Researcher: The target is TsaE from Metamycoplasmataceae, the ATPase subunit of the tRNA threonylcarbamoyltransferase complex.

Target sequence: MKKKKKNSIEFIKSKEEIDFIAQLIINLTKDINSNYIFLKGDIGTGKTTLVKSIAKYLNEKETVISPSFNKMFVYEKFIHIDAYNMKDQSLKEFEDYFENKIVIIEWAENLNDKFDLGFQIEILYIDENARKYIISWKE

Starting minibinder: MKKREVKELIKKIKEIIEELEEFLDDDDDEDNEFFRIFLKTLPKMLKEAGASGSPNAGETLKSILEMLEKVLRKLKKD

Predicted complex (target, then binder):
């Protein structure tokens, strides 16, 4: 069942305007003292482009990807986790990697972890040059 | 975008933020908390956009203004 009356803010932006979205979600997340960004979007909607823009805003330099987890990519300033195949698993064993990092999680609903507070951003295809970005509380 | 135009956008943005703060009185309202966080975040982004000298600074400021107008519209419907 889809939720009604849930607060969200939407933007329709060109590909060139994605840096605004990255800056916004990072600052919102820091302002609530959270490390987590919950990312949604179908394949081809621009999730990787947004992650690249976030990395740029964080002044990230590439680091060696941890060999211990194929669906978790660890960088100096952030971590990107695709939890599609992590049904009923927990991230607690990896929390040492999370220290002082933004953690971007796809498919977080598969995890057993409880996340107290965080923003979700959903990316929807509009056309070749435009996407819709919906920012809300994580459900 | 010219520096004059950036300053005018920043002024408009600050004015709308002040108006929005009048609507966000009730701390018990979850809707107000969501929007209050946006209002707290935007001045930081505004300062960065004004200071950067980026060729996209004006477009960023227009996006901020559009967002604030949407928030104001949603709060007035309460």
């Amino acid at each position: 069942m889809k939720k009604k009356k849930k607060n969200s803010i939407e933007f329709i932006k060109s590909k060139e305007e994605i840096d605004f979205i990255a800056q916004l979600i990072i600052n919102l997340t820091k302002d609530i003292n959270s490390n987590y960004i919950f990312l949604k979007g179908d394949i081809g909607t621009g999730k990787t482009t947004l992650v690249k823009s976030i990395a740029k805003y964080l002044n990230e330099k590439e680091t060696v990807i941890s060999p211990s987890f194929n669906k978790m990519f660890v960088y100096e300033k952030f971590i990107h986790i695709d939890a599609y195949n992590m049904k009923d698993q927990s991230l607690k064993e990896f929390e040492d990697y999370f220290e002082n990092k933004i953690v971007i999680i796809e498919w977080a609903e598969n995890l057993n972890d409880k996340f107290d507070l965080g923003f979700q951003i959903e990316i929807l295809y509009i056309d070749e040059n435009a996407r819709k970005y919906i920012i809300s509380w994580k459900e | 975008m010219k520096k004059r135009e950036v300053k005018e956008l920043i002024k408009k943005i600050k004015e709308i933020i002040e108006e929005l703060e009048e609507f966000l009185d009730d701390d018990d309202d979850e809707d107000n908390e969501f929007f209050r966080i946006f209002l707290k975040t935007l001045p930081k982004m505004l300062k960065e956009a004004g200071a950067s000298g980026s060729p996209n600074a004006g477009e960023t400021l227009k996006s901020i203004l559009e967002m604030l107008e949407k928030v104001l519209r949603k709060l007035k419907k309460d």

Modeller: Every structure here is predicted, and each effect on binding is computed from the modelled interface, not measured.

Researcher: What does D31->Y + T41->K + K70->N do to the binder?

Modeller: Predicted binding is weaker, so the starting design remains the current lead. The binder's Y31 and K41 trade hydrogen bonds for packing and, at K41, a salt bridge to the target's D31. Its N70 loses the hydrogen bond to the backbone of target E10, and its E66 loses a salt bridge to target K13. Those losses may outweigh the gains.

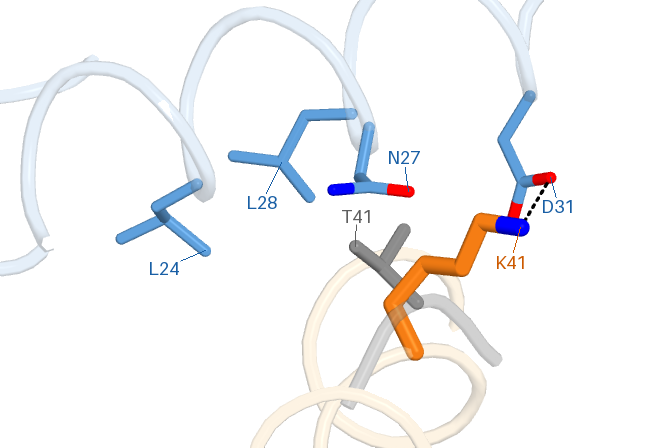
T41->K beside target L24, N27, L28 and D31, with the old side chain gray, the new one orange and target residues blue. Dashes in these pictures mark polar contacts in a single prediction; the description keeps to bonds found in a majority of the models.

Researcher: And S63->N, in the binder's third helix?

Modeller: Predicted affinity increases, making this the current lead. Serine hydrogen-bonds to the target's K13 and rests against F20. Asparagine keeps both contacts and adds a hydrogen bond to target E17. Its longer amide, both donor and acceptor, plausibly suits this pair of opposite charges.

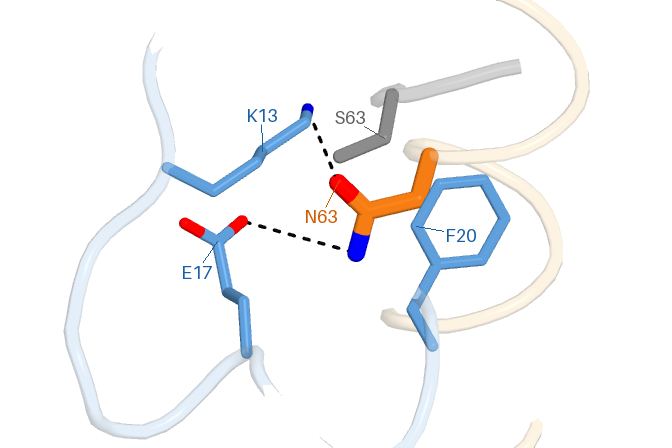
S63->N with target K13, E17 and F20.

Researcher: How does K44->R + T60->D + I64->R fare?

Modeller: Predicted binding is far weaker, with no reliable placement of the binder, so we discard it. In the current lead, K44 pairs with the target's D31, while T60 and I64 graze target Q23 and F20. Arginine could preserve that salt bridge, so I suspect the new charges at 60 and 64, near an aromatic surface.

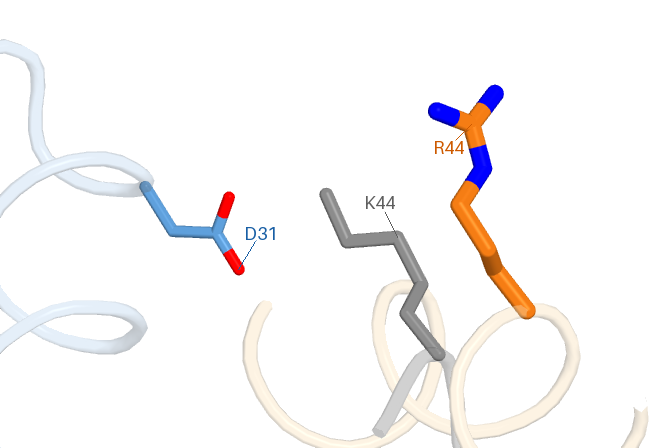
K44->R near target D31, with the variant laid onto the earlier pose.

Researcher: What about F34->Y, in the second helix?

Modeller: Predicted affinity decreases sharply, and the current lead stands. The binder's F34 nestles among the target's N7, S8, I9, F119, I135, S136 and W137. Tyrosine retains only W137, suggesting that this largely nonpolar pocket cannot accommodate a hydroxyl.

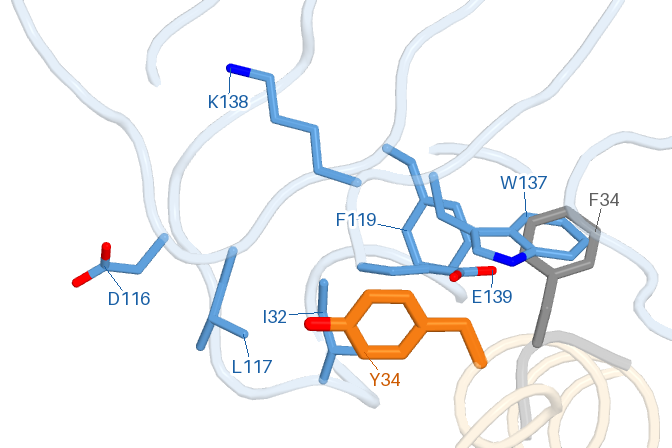
F34->Y with target residues including I32, F119 and W137.

Researcher: What happens with F38->W + V71->I?

Modeller: Predicted binding is much weaker, so neither is kept. The binder's F38 lies against target I9, L28 and I135, and its V71 brushes I9. The variant docks differently, with W38 on the target's N70 and F94, and I71 on E93 and F94. The added bulk may not fit the original site.

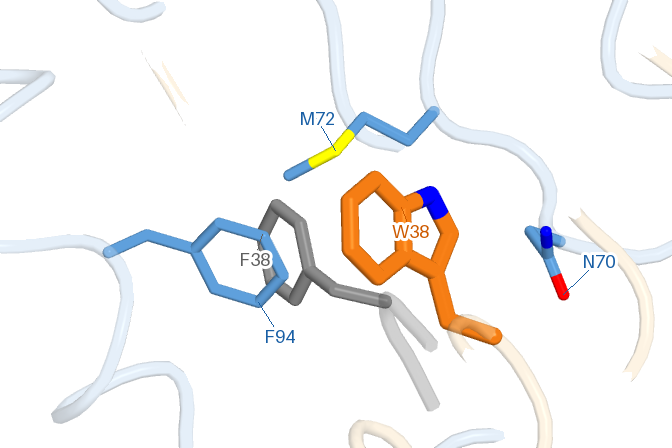
F38->W by target N70, M72 and F94, with the old binder laid onto the new pose.

Researcher: And I37->V + K44->R + T60->L?

Modeller: Predicted affinity increases, and all three enter the current lead. V37 still touches the target's I32 and F119 but leaves W137. R44 keeps the salt bridge to target D31 and adds a hydrogen bond to N27, while L60 gains a nonpolar contact with target F20. These gains could explain the result, though no substitution is isolated. The binder's N63 loses its bond to target E17, so that bond appears dispensable.

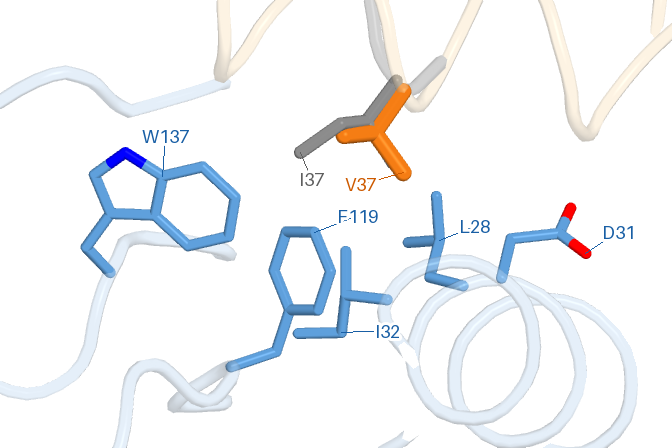
I37->V with target residues including I32, F119 and W137.

Researcher: What does E48->H + L60->K + N63->R give?

Modeller: Far weaker predicted binding and no trustworthy pose, so it is dropped. The binder's E48 only skims target N27, but its L60 and N63 both cover target F20. Lysine probably makes a poorer partner for that ring, and R63 may repel the target's K13, to which asparagine hydrogen-bonds.

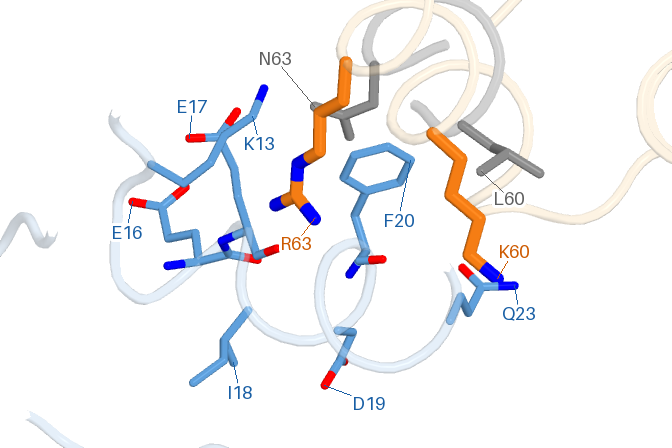
N63->R + L60->K near target K13, E17 and F20, with the variant laid onto the earlier pose.

Researcher: How about T41->D + R44->E + E66->V?

Modeller: Predicted affinity decreases steeply, leaving the pose uncertain and the current lead in place. The binder's T41 and R44 both bond to the target's D31, and two acids there would probably repel it. Valine at 66 also cannot form glutamate's salt bridge with target K13.

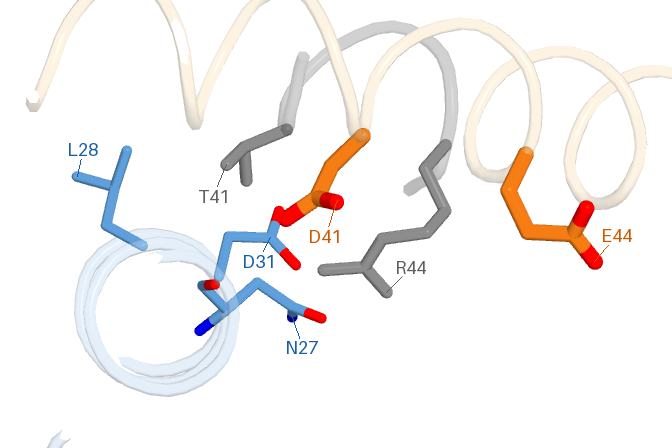
T41->D + R44->E near target N27, L28 and D31, with the variant laid onto the earlier pose.

Researcher: And L60->F + I64->S?

Modeller: Predicted binding is weaker, so we pass on it. F60 touches the target's Q23 as well as F20, and position 64 stays marginal. However, the binder's M45 loses target F20 and its F38 loses target I135. The larger ring may disturb neighbouring packing, though the serine could also be responsible.

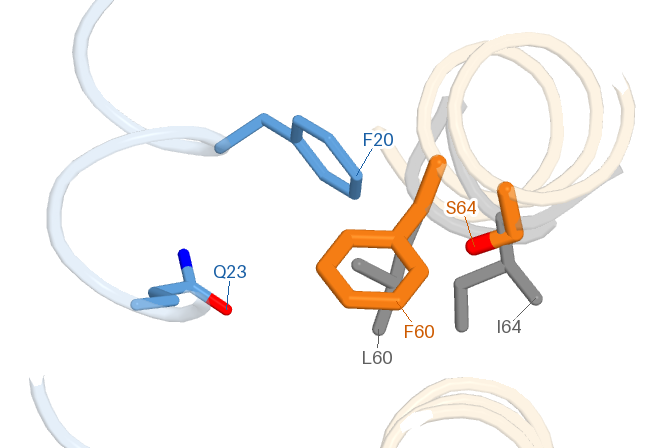
L60->F + I64->S with target F20 and Q23.

Researcher: What comes of F35->P + F38->Q?

Modeller: A large decrease in predicted affinity, without a dependable pose, so both are rejected. The binder's F35 only brushes target N7 and S8, but proline could distort the helix carrying F34. Glutamine at 38 would put a polar group against the target's nonpolar I9, L28 and I135.

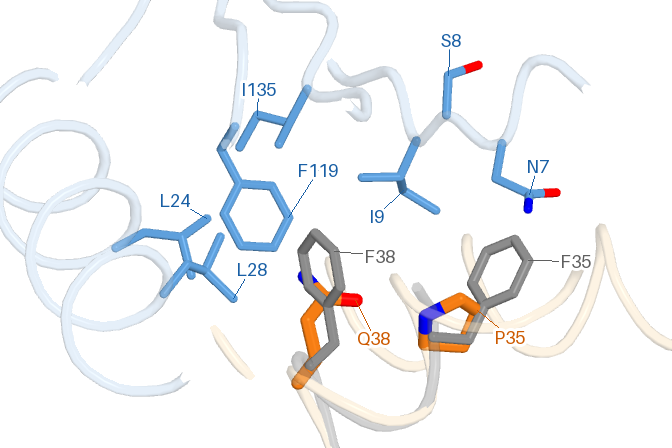
F38->Q + F35->P near target N7, I9, L28 and I135, with the variant laid onto the earlier pose.

Researcher: What about F35->Y?

Modeller: Predicted binding is about the same, and the current lead keeps phenylalanine. Tyrosine settles against the target's N7 and I9, while the binder's M45 loses target F20. Position 35 seems to have room for a hydroxyl that position 34 lacks.

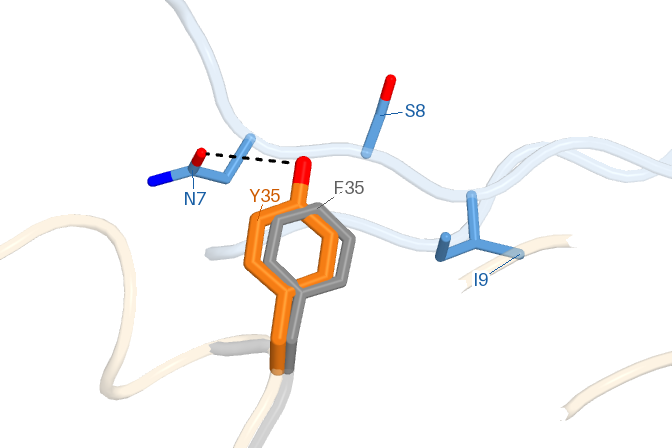
F35->Y with target N7, S8 and I9.

Researcher: And K3->E + M67->A?

Modeller: Predicted binding is stronger, and this becomes the current lead. Binder position 3 has no lasting target contact either way. Methionine at 67 touches target F11, F20 and L24, whereas alanine keeps only F11. Meanwhile the binder's F35 gains target I9, and its K70 hydrogen-bonds to the backbone of target E10. A smaller side chain may let the helix seat better, but E3 could contribute too.

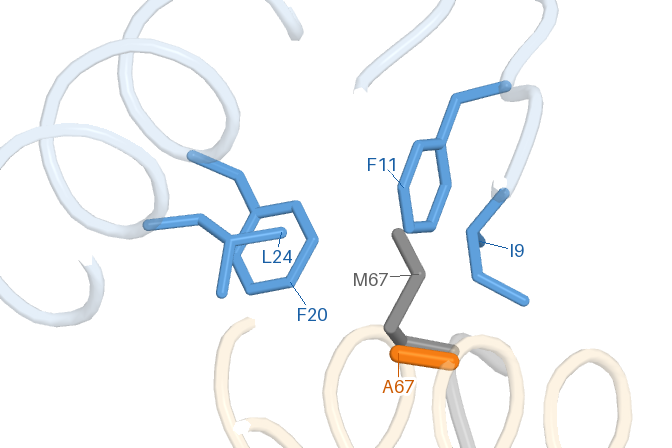
M67->A with target I9, F11, F20 and L24.

Researcher: How does F34->L + A67->L do?

Modeller: Predicted affinity decreases, so the pair is set aside. L34 loses the target's I9 and I135, presumably filling the pocket less fully. L67 regains target F20 and L24, but the binder's K70 loses target I9 and its backbone bond to E10. That fits the idea that bulk at 67 hinders seating, without proving it.

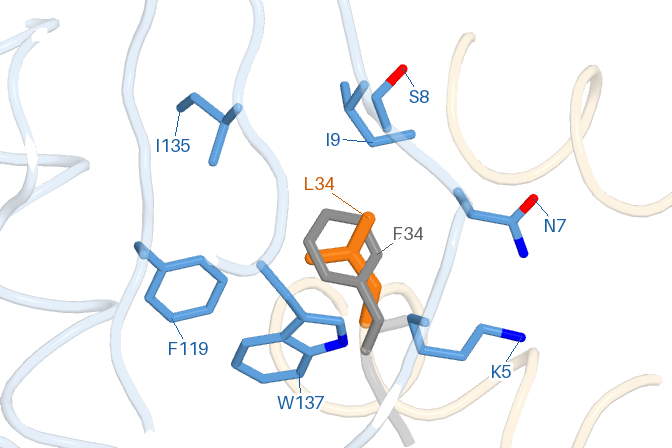
F34->L with target residues including I9, F119, I135 and W137.

Researcher: What about F35->Y + S52->A + R73->K?

Modeller: Predicted affinity is essentially unchanged, and none is adopted. Y35 adds the target's N7 to the existing I9 contact. Binder positions 52 and 73 make no persistent target contact before or after.

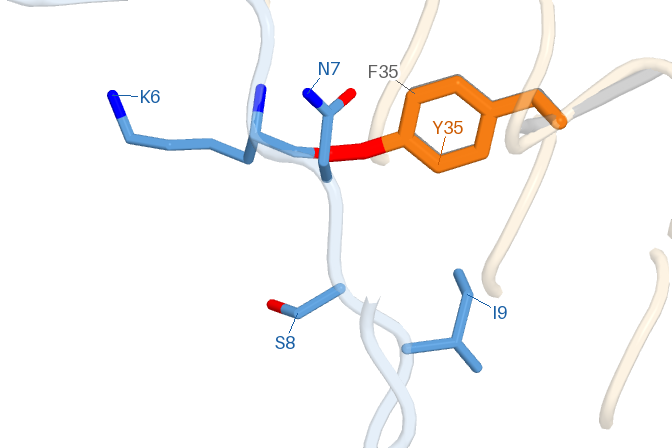
F35->Y with target K6, N7, S8 and I9.

Researcher: And E18->A + E22->K + V71->T?

Modeller: Predicted binding is weaker, and the current lead holds. Binder positions 18 and 22, in the first helix, stay clear of the target. V71 rests on target I9, which threonine hardly reaches, and the binder's F38 loses target I135. A polar group at 71 may loosen this nonpolar cluster.

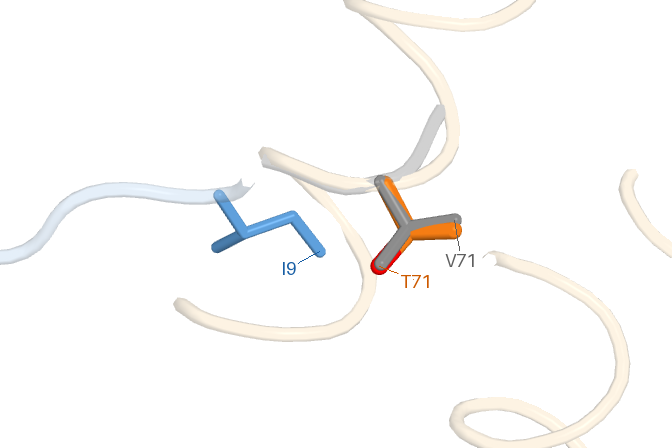
V71->T beside target I9.

Researcher: What does F35->Y + G58->L + R73->K do?

Modeller: Predicted affinity decreases greatly, so it is not kept. Y35 touches only the target's N7, and the binder's F38 and K70 lose target I135 and I9, respectively. Since Y35 and K73 were tolerated together earlier, suspicion falls on L58. It makes no stable target contact, so replacing glycine may act through the binder's own fold.

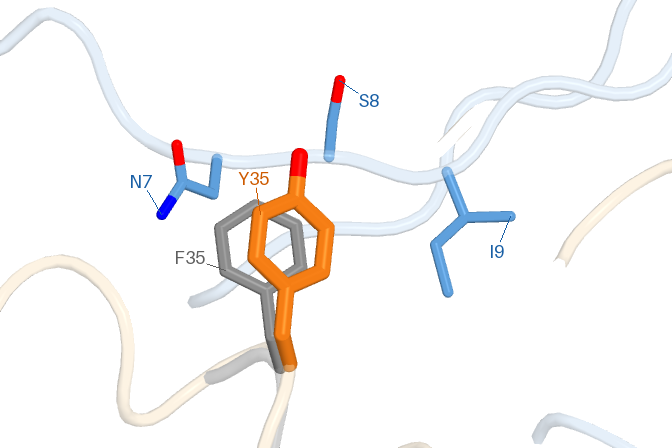
F35->Y with target N7, S8 and I9.

Researcher: And F35->Y alone, on the current lead?

Modeller: Predicted binding is much the same, so F35 stays. Tyrosine keeps the target's I9 and adds N7, an extra contact with no evident benefit.

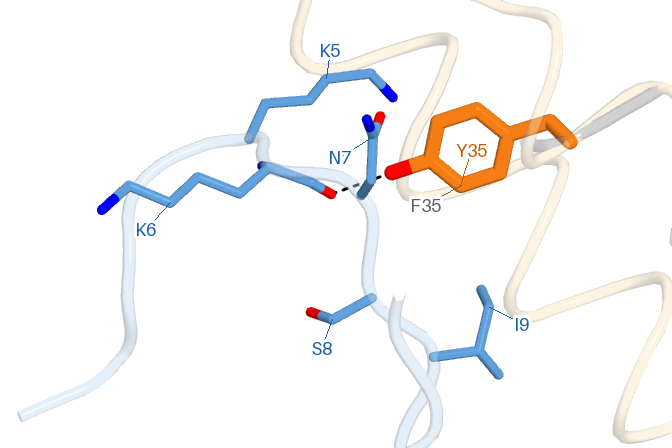
F35->Y with target residues including N7 and I9.

Researcher: And F34->Y alone, on this background?

Modeller: Predicted binding is far weaker, and F34 stays. The pose shifts, and tyrosine leaves the target's N7, S8, I9, I135 and S136, hydrogen-bonding instead to the backbone of G118. The hydroxyl apparently finds a partner at the expense of the ring's fit.

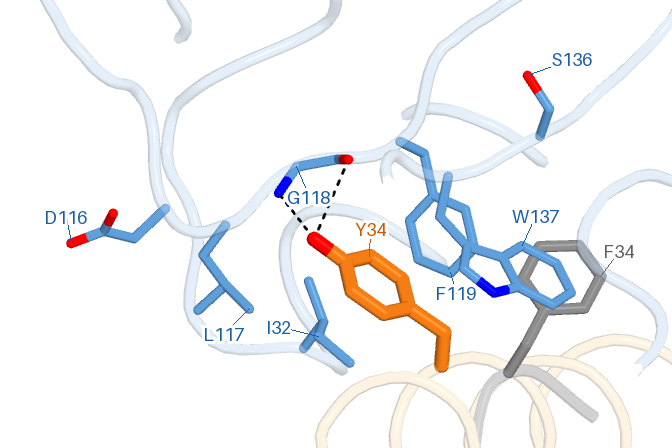
F34->Y with target residues including G118, F119 and W137.

Researcher: What about L20->T + D28->P?

Modeller: Predicted affinity decreases, and both are left out. Neither binder position holds a target contact, so direct interactions do not explain it. The binder's V71 loses target I9 and its K70 stops resting on target E10, perhaps through changes in the first helix or the following loop.

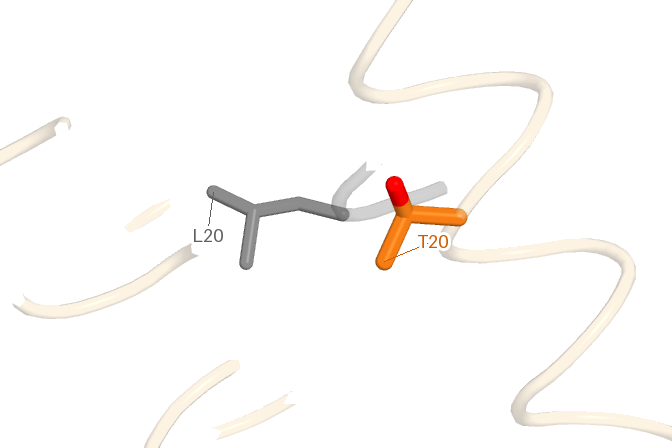
L20->T, with no target residue close enough to be drawn.

Researcher: Which design comes out best overall?

Modeller: The one carrying K3->E + I37->V + K44->R + T60->L + S63->N + M67->A. Its predicted binding is far stronger than the starting design's, and its interface is confidently modelled.

Final sequence: MKEREVKELIKKIKEIIEELEEFLDDDDDEDNEFFRVFLKTLPRMLKEAGASGSPNAGELLKNILEALEKVLRKLKKD

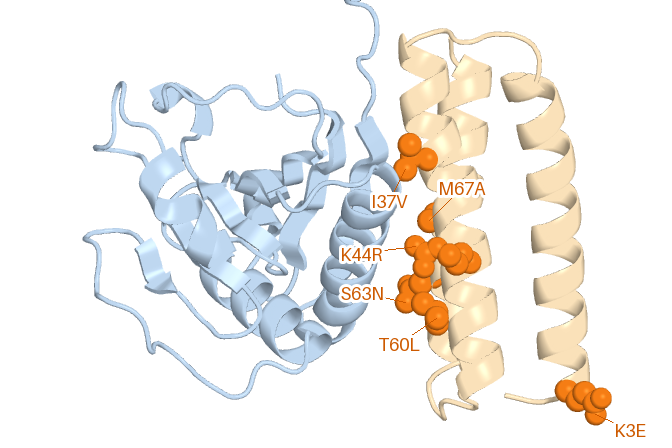
The final complex, with the target pale blue, the binder pale orange and side chains that differ from the start as orange spheres.

Researcher: So what does this target want from a binder?

Modeller: The predictions favor a closely fitted nonpolar core on the second and third helices. Phenylalanine at binder position 34 fills the pocket around target I9, F119, I135 and W137, and another at 38 covers I9, L28 and I135. Valines at binder 37 and 71 flank them, and 35 takes phenylalanine or tyrosine. The target's F11, F20 and L24 patch is served by the binder's M45, L60 and a small A67, though the last two were adopted only alongside other substitutions.

Around that core, the predictions favor complementary polar groups: binder T41 and R44 at target D31, binder N63 and E66 at target K13, and binder K70 and K74 on the backbone of target E10 and S8.

They disfavor tyrosine at binder 34 most clearly. Combined substitutions also caution against acids facing target D31, charges near target F20, a bulkier or polar residue at binder 38, proline at 35, and replacing the binder's G58.